# Fitting a minibinder to a greasy, positively charged surface

This site poses two chemical problems at once. It displays aromatic and aliphatic side chains, which shed water when covered, alongside arginines and a lysine, whose charges need water or polar partners. The target is a bacterial glycosyltransferase 2-like domain-containing protein, and the binder has 69 residues. All the structures and binding effects described here come from computation, not from experiment.

Target sequence: MTRLSIITAVHNQLEMNRWFVEHLQRCTRLPSELIIIDNASTDGSAEFFESVGAKVIRNAQNFSYPYTQNQGIAAAQGDWLAFLNNDIVVPPAWDSRLIANAELHGLDALTVCGIERIETPEATHALRRRWKRASLPVRFFGAKQPWLGLSHRWMYGDWERFCRERAEQFEGLVIEGYVGNSVLMNRRAIDRIGLWDERIQAADADLFLRAKKRAVEVGDIRPLHIALDVFVHHYIRVTLRSRPPAFADATRLIPIDRKWSAAELARLSADAS

Starting binder: MRAEEFFEMWMRQFIKFAREYLRDDDDDDDSEDEEEDERFLREHLKDFREVMEEMYGFDDDEEDLDDFF

Computed backbone of the complex, before any changes:
Amino acid sequence: MTRLSIITAVHNQLEMNRWFVEHLQRCTRLPSELIIIDNASTDGSAEFFESVGAKVIRNAQNFSYPYTQNQGIAAAQGDWLAFLNNDIVVPPAWDSRLIANAELHGLDALTVCGIERIETPEATHALRRRWKRASLPVRFFGAKQPWLGLSHRWMYGDWERFCRERAEQFEGLVIEGYVGNSVLMNRRAIDRIGLWDERIQAADADLFLRAKKRAVEVGDIRPLHIALDVFVHHYIRVTLRSRPPAFADATRLIPIDRKWSAAELARLSADAS
Amino acid sequence: MRAEEFFEMWMRQFIKFAREYLRDDDDDDDSEDEEEDERFLREHLKDFREVMEEMYGFDDDEEDLDDFF
């Protein structure tokens, strides 16, 4: 019985997609389905995902993040929905640990931690400086598995040991906030705050604000939290490829500050340190 | 071009790229970072060479990587 639906949008990046799946298959513990929204890849990515058993939805053009994630929701059968970037490496038991955190803290939506944000700003800064150095092979040679692997090894050494040590140190600890490369929600969250807003490409920020607003004004959901014991590596901006195609739905997109006033952004984001 | 010359060319290009990329930081203090960056590169260059040799079929002979710095 499928417990988890993993939803990922892709546009090309075949070698990164192989790296992503390699760790996903090794590290996922729950009965799960992989749903891929293929945004008009031309490098064999859609065929690759089909070959590893994913449900692939092929778009003829490149669509925005919230649009593609809602396509994934419509196809999903799991009780839990994980919205994962394709340019990440997940740790062992990421899925069961996230769900354990959700149950422990009464959360309906939460995220991982990673180089975008861990326990303190100082620790986050140090980790980002290390990634700047560790990413050199991938930045110079491109996102091919030997270079993806080398950069990952330069960053963490023994990845499984790194993950185990973090999981032990931060077991069950959460902080209010979000890291958008990996978001976990249950269906109750969707019932309370709705689907991804297809007007907002900054979808992780919008989701946080919607959940926070609902928490403050109604109180039937908690704000998004970061699970400090689930560290995901995100290959932030390491490809040297050309500019991505414009979104086919670009005319429907609005800046997040057209939806949320500066005062609302400040008020609702104040506790997400 | 011989494999050895090809490897040497790539190593020099990589080091040049690394120095430029690491210096192109929005942060403040480049001088302290630069020394730390150079040490990082020296400590990890052997791993980088091993991947290059595997990918491009260079025969591994002991070569003084310090010559690139």

Residues numbered above 100 belong to the target, and all lower numbers to the binder. Initially, the binder's helix 1 lies against L136, R139 and F140, while helix 2 covers F141, W147, L150 and W154. An acidic loop joins the helices near R129 and K132. Each trial alters the working design, meaning the best one so far.

## Helix 2 near W147 and L150

Trial 1 changes V to S at position 51 and M to Q at position 55. Predicted binding is essentially unchanged. The smaller serine keeps valine's contact with W147 but loses L150, and glutamine keeps methionine's contact with P146 but loses W147. This end of helix 2 seems to accept polar side chains, but the starting binder remains the working design.

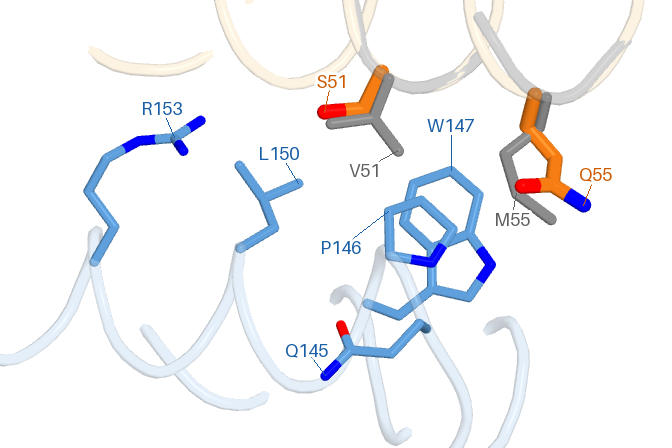
V to S at 51 and M to Q at 55 near P146, W147 and L150, with old side chains gray, new ones orange and target residues blue. In every panel, a dashed line is a polar contact in that particular model; the text follows the consensus of the predictions, so the two can differ.

Trial 2 makes two replacements, Q to E at position 13 and D to E at position 47, and the binder is predicted to bind more tightly. Position 13, in helix 1, rests against F140 before and after. D47 only grazes L150 and W154, whereas E47, one methylene longer, lies against L150, forms a salt bridge with R153 and hydrogen-bonds to W154. That extra reach is a plausible explanation, although the two replacements are not tested separately. Both enter the working design.

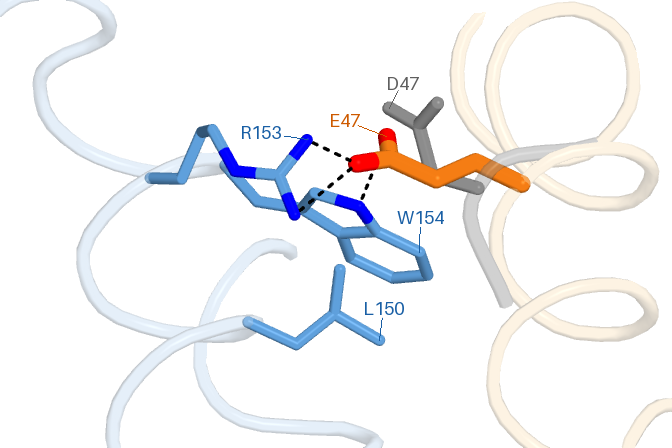
D to E at 47, with L150, R153 and W154.

## Helix 1 along L136 and F140

In trial 3, F to R at position 14 and A to R at position 18 are predicted to destabilize the complex severely. F14 covers L136 and F140, and A18 sits against L136. With the arginines, no reliable binding arrangement emerges, so their contacts cannot be described. Long cations probably suit neither this nonpolar patch nor its positive surroundings. The pair is discarded.

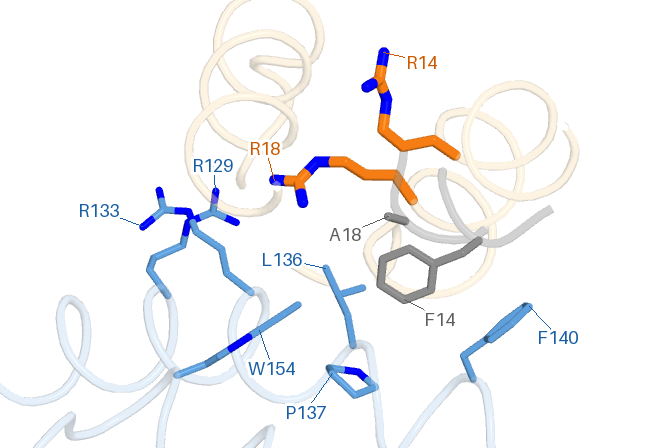
F to R at 14 and A to R at 18 near L136 and F140, with the variant superimposed on the earlier design's pose.

Trial 4 brings F to Y at position 17 and D to F at position 24. The modelled interaction gets weaker, and neither is kept. Tyrosine touches the same L136, R139 and F140 as phenylalanine. In the loop, D24 brushes K132, while F24 finds no lasting partner. The cost might come from accommodating a hydroxyl or from trading a charge for an exposed ring; the contacts do not settle it.

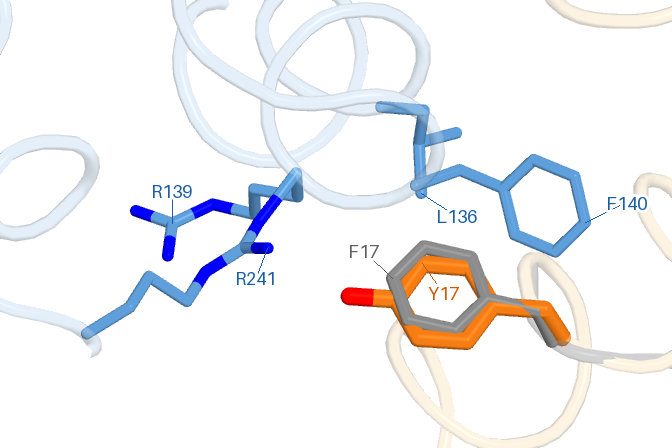
F to Y at 17, with L136, R139 and F140.

## The middle of helix 2

Trial 5 changes E to F at position 47 and F to Y at position 48. Predicted binding is greatly reduced. F47 lies against R153 and W154 but cannot supply glutamate's salt bridge or hydrogen bond. Y48 still meets F141 and W147, exchanging W154 for L150, and brings a hydroxyl into a nonpolar cluster. Either could be costly, and the working design stays as it is.

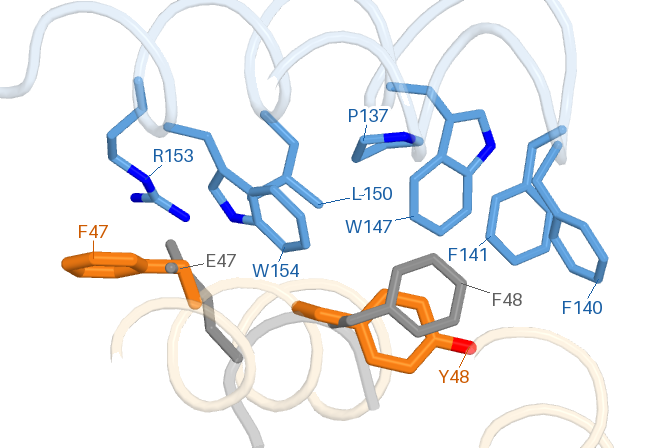
E to F at 47 and F to Y at 48, with F141, W147, L150, R153 and W154.

Trial 6 combines D to G at position 29 with M to L at position 52, a pair predicted to be advantageous. Neither residue at loop position 29 holds a steady target contact. Leucine meets F141 and W147 just as methionine does, and M55 gains contact with W147. The less flexible leucine may fit at lower entropic cost, or glycine may free the loop, but the contacts reveal little. Both are carried forward.

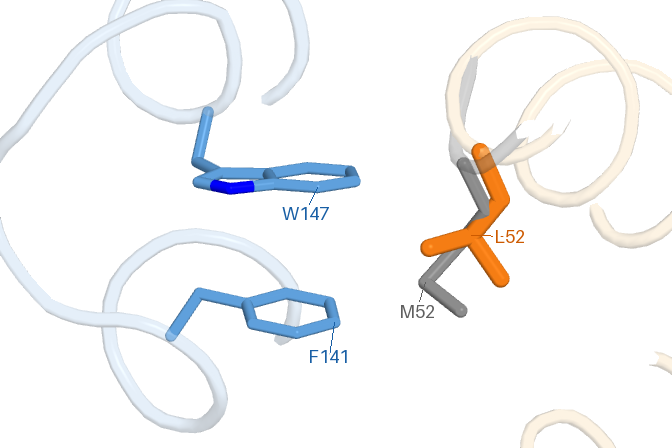
M to L at 52, with F141 and W147.

With F to Y at position 17 and E to R at position 47, trial 7 is predicted to bind far more weakly. Y17 again preserves phenylalanine's contacts. R47 only skims R153 and W154, giving up glutamate's polar bonds and putting like charges together. The drop is larger than in trial 4, which suggests the charge reversal matters, though the backgrounds differ. Neither replacement is retained.

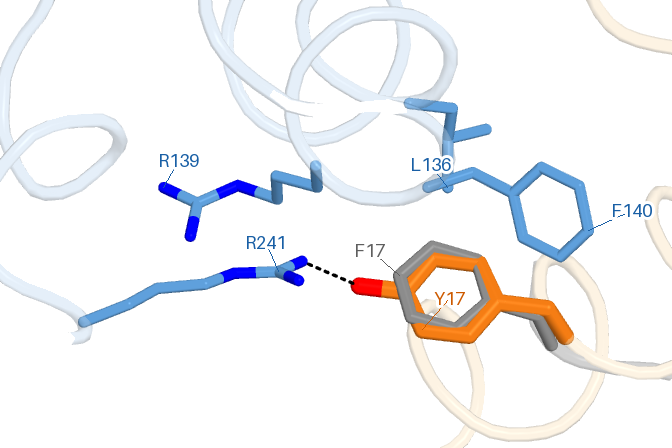
F to Y at 17, with L136, R139 and F140.

## The loop and the basic edge

Trial 8 changes D to S at position 37 and L to G at position 52. Predicted binding is reduced. Early in helix 2, a hydrogen bond from S37 replaces aspartate's salt bridge to R133. G52 loses F141 and hardly reaches W147, and glycine also favors helices poorly. Weaker charge pairing and lost nonpolar cover may both contribute. The working design is unaltered.

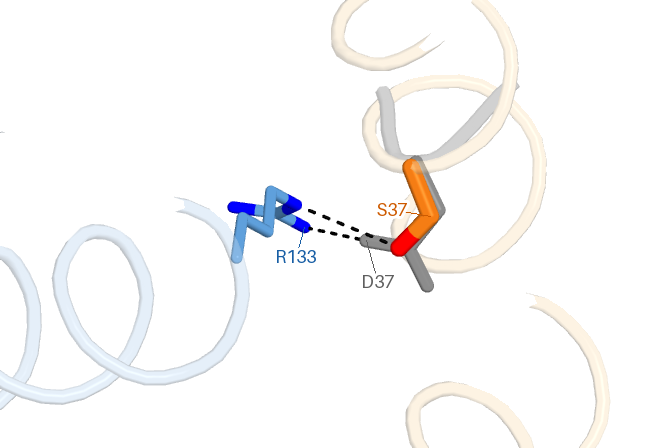
D to S at 37, beside R133.

Trial 9, D to P at position 25 and D to R at position 37, is predicted to destabilize the complex. The salt bridges from D25 to K132 and from D37 to R133 disappear, and neither new residue finds a steady partner. D33 also loses its bridge to R129. Poorer charge complementarity is the likely cause, and the variant is set aside.

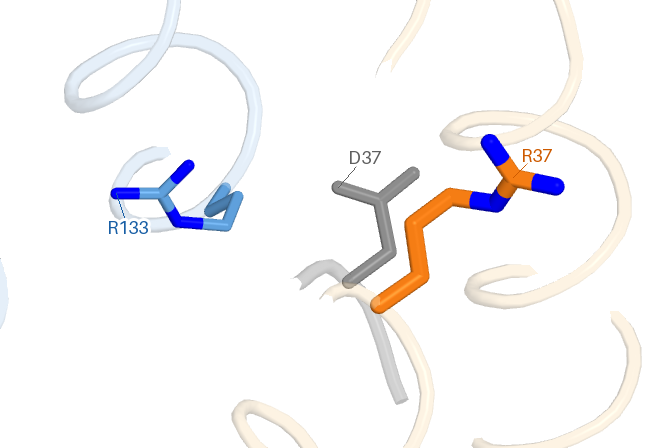
D to R at 37, beside R133.

Trial 10 changes D to S at position 24 and D to P at position 30. The modelled interaction gets stronger. Neither aspartate has a steady target contact in the working design, whereas S24 and P30 make backbone hydrogen bonds to K132 and R129, respectively. Y21 and D26 add backbone bonds to K132, and D27 pairs with R139, while L22's backbone bond to K132 and D33's bridge to R129 are lost. The loop appears to settle differently, perhaps helped by proline's rigidity. Both replacements join the working design.

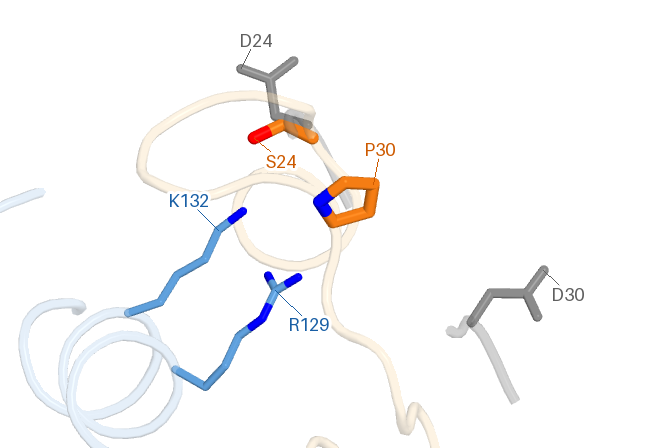
D to S at 24 and D to P at 30, with R129 and K132.

## The two helices across the site

In trial 11, H to W at position 44 and M to V at position 55 are predicted to be highly damaging. Tryptophan contacts W154 as histidine does, while valine keeps P146 but loses W147. Glutamine loses that same contact in trial 1 with no net penalty, so the contacts explain little. Tryptophan's bulk or valine's low helix preference may be responsible. Both are dropped.

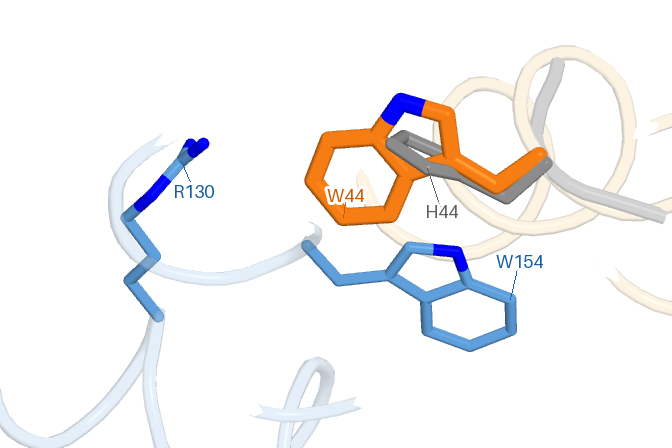
H to W at 44, with R130 and W154.

Trial 12 pairs A to G at position 18 with D to R at position 37, and predicted binding falls sharply. Without alanine's methyl group, position 18 scarcely reaches L136. R37 again forfeits the R133 bridge, and the loop trades several polar contacts for others. Looser helix packing and charge repulsion probably combine, and the pair is not kept.

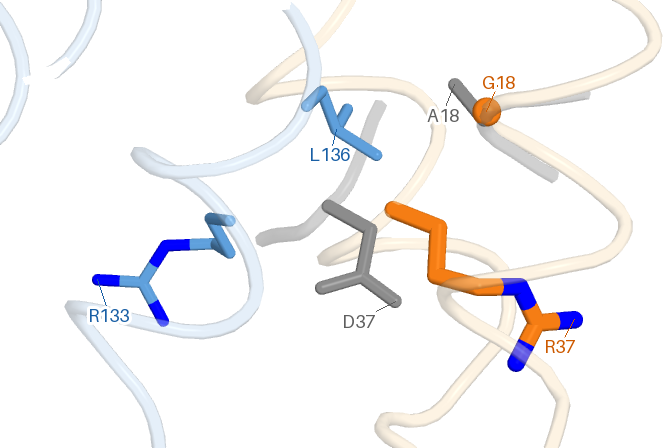
A to G at 18 and D to R at 37, with R133 and L136.

Trial 13 changes E to Y at position 47 and V to F at position 51. The modelled interaction gets much weaker. Y47 loses glutamate's polar bonds and only brushes R153. V51 touches P146, W147 and L150, but F51 reaches only P146, suggesting that the ring does not fit valine's space. The working design stands.

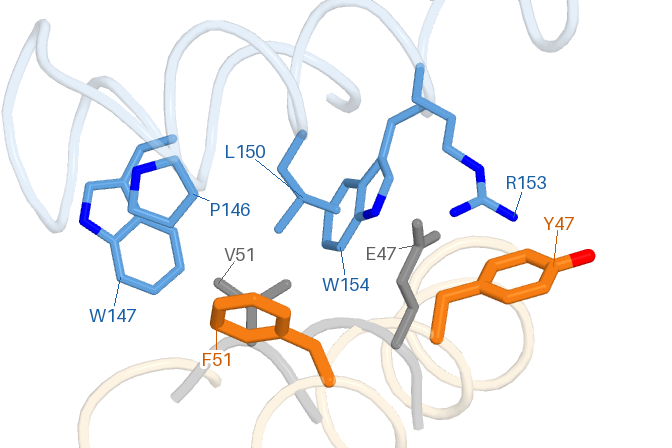
E to Y at 47 and V to F at 51, with P146, W147, L150, R153 and W154.

Trial 14, with D to S at position 37 and E to L at position 47, is predicted to bind much more weakly. This time serine has no steady hold on R133. Leucine lies against R153 and W154 without glutamate's polar bonds. E32 picks up a bridge to R133, but the loop region loses bonds to K132 and R139. Losing two paired carboxylates probably outweighs the gains, and neither replacement stays.

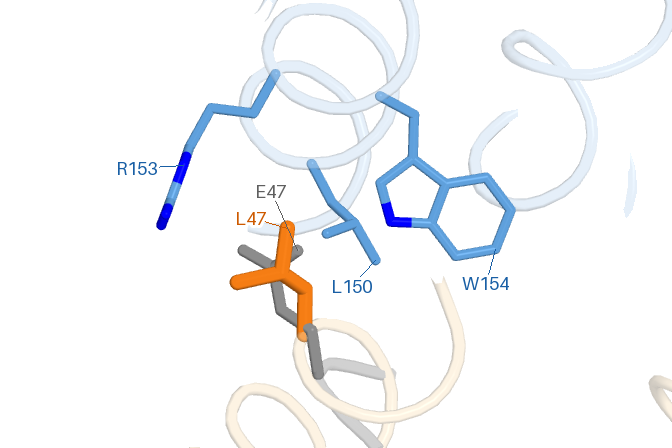
E to L at 47, with L150, R153 and W154.

Trial 15 changes W to T at position 10 and M to Q at position 55. Predicted binding is improved. In helix 1, W10 rests against F141, while threonine only grazes F140 and F141. Q55 keeps P146 and loses W147, as in trial 1. These losses do not explain the gain, though reducing partly exposed nonpolar surface might. Both are carried forward.

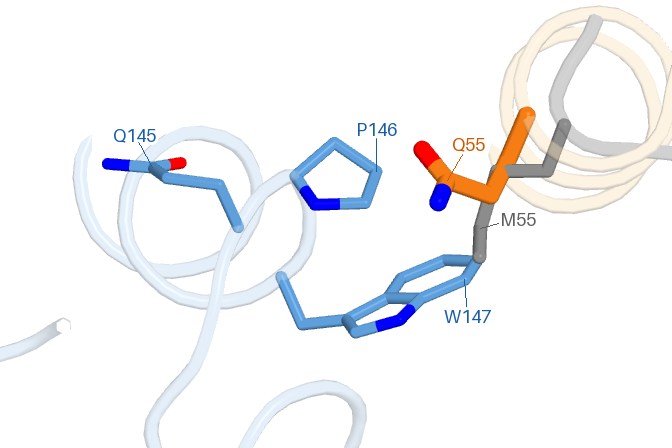
M to Q at 55, with Q145, P146 and W147.

## The whole interface

The design from trial 15 is the best overall and is predicted to bind far more tightly than the start, with a confidently modelled interface. It carries T10, E13, S24, G29, P30, E47, L52 and Q55.

Final binder: MRAEEFFEMTMREFIKFAREYLRSDDDDGPSEDEEEDERFLREHLKEFREVLEEQYGFDDDEEDLDDFF

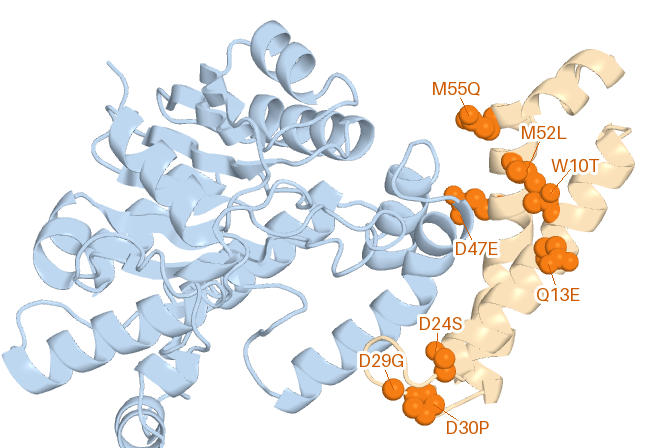
The final complex, with the target pale blue, the binder pale orange and side chains that differ from the start as orange spheres.

Because the replacements come in pairs, preferences at single positions are inferences. The predictions favor a nonpolar core, with F14, F17 and a small A18 over the L136 and F140 patch, and F48 and L52 against F141 and W147. Y21, F40 and H44 extend the contact surface. Position 51 seems to suit a small side chain, and the peripheral positions 10 and 55 accept polar ones.

Around this core, the predictions favor well-placed carboxylates: D37 for R133, and E47 for R153 and W154. Every variant that removes either has weaker predicted binding. The loop appears to benefit from backbone hydrogen bonds to R129 and K132, with aspartates paired to nearby arginines, more than from sheer negative charge. They argue against arginine in the core or facing the target's arginines, glycine at helical packing positions, and larger rings at positions 17, 44, 48 and 51.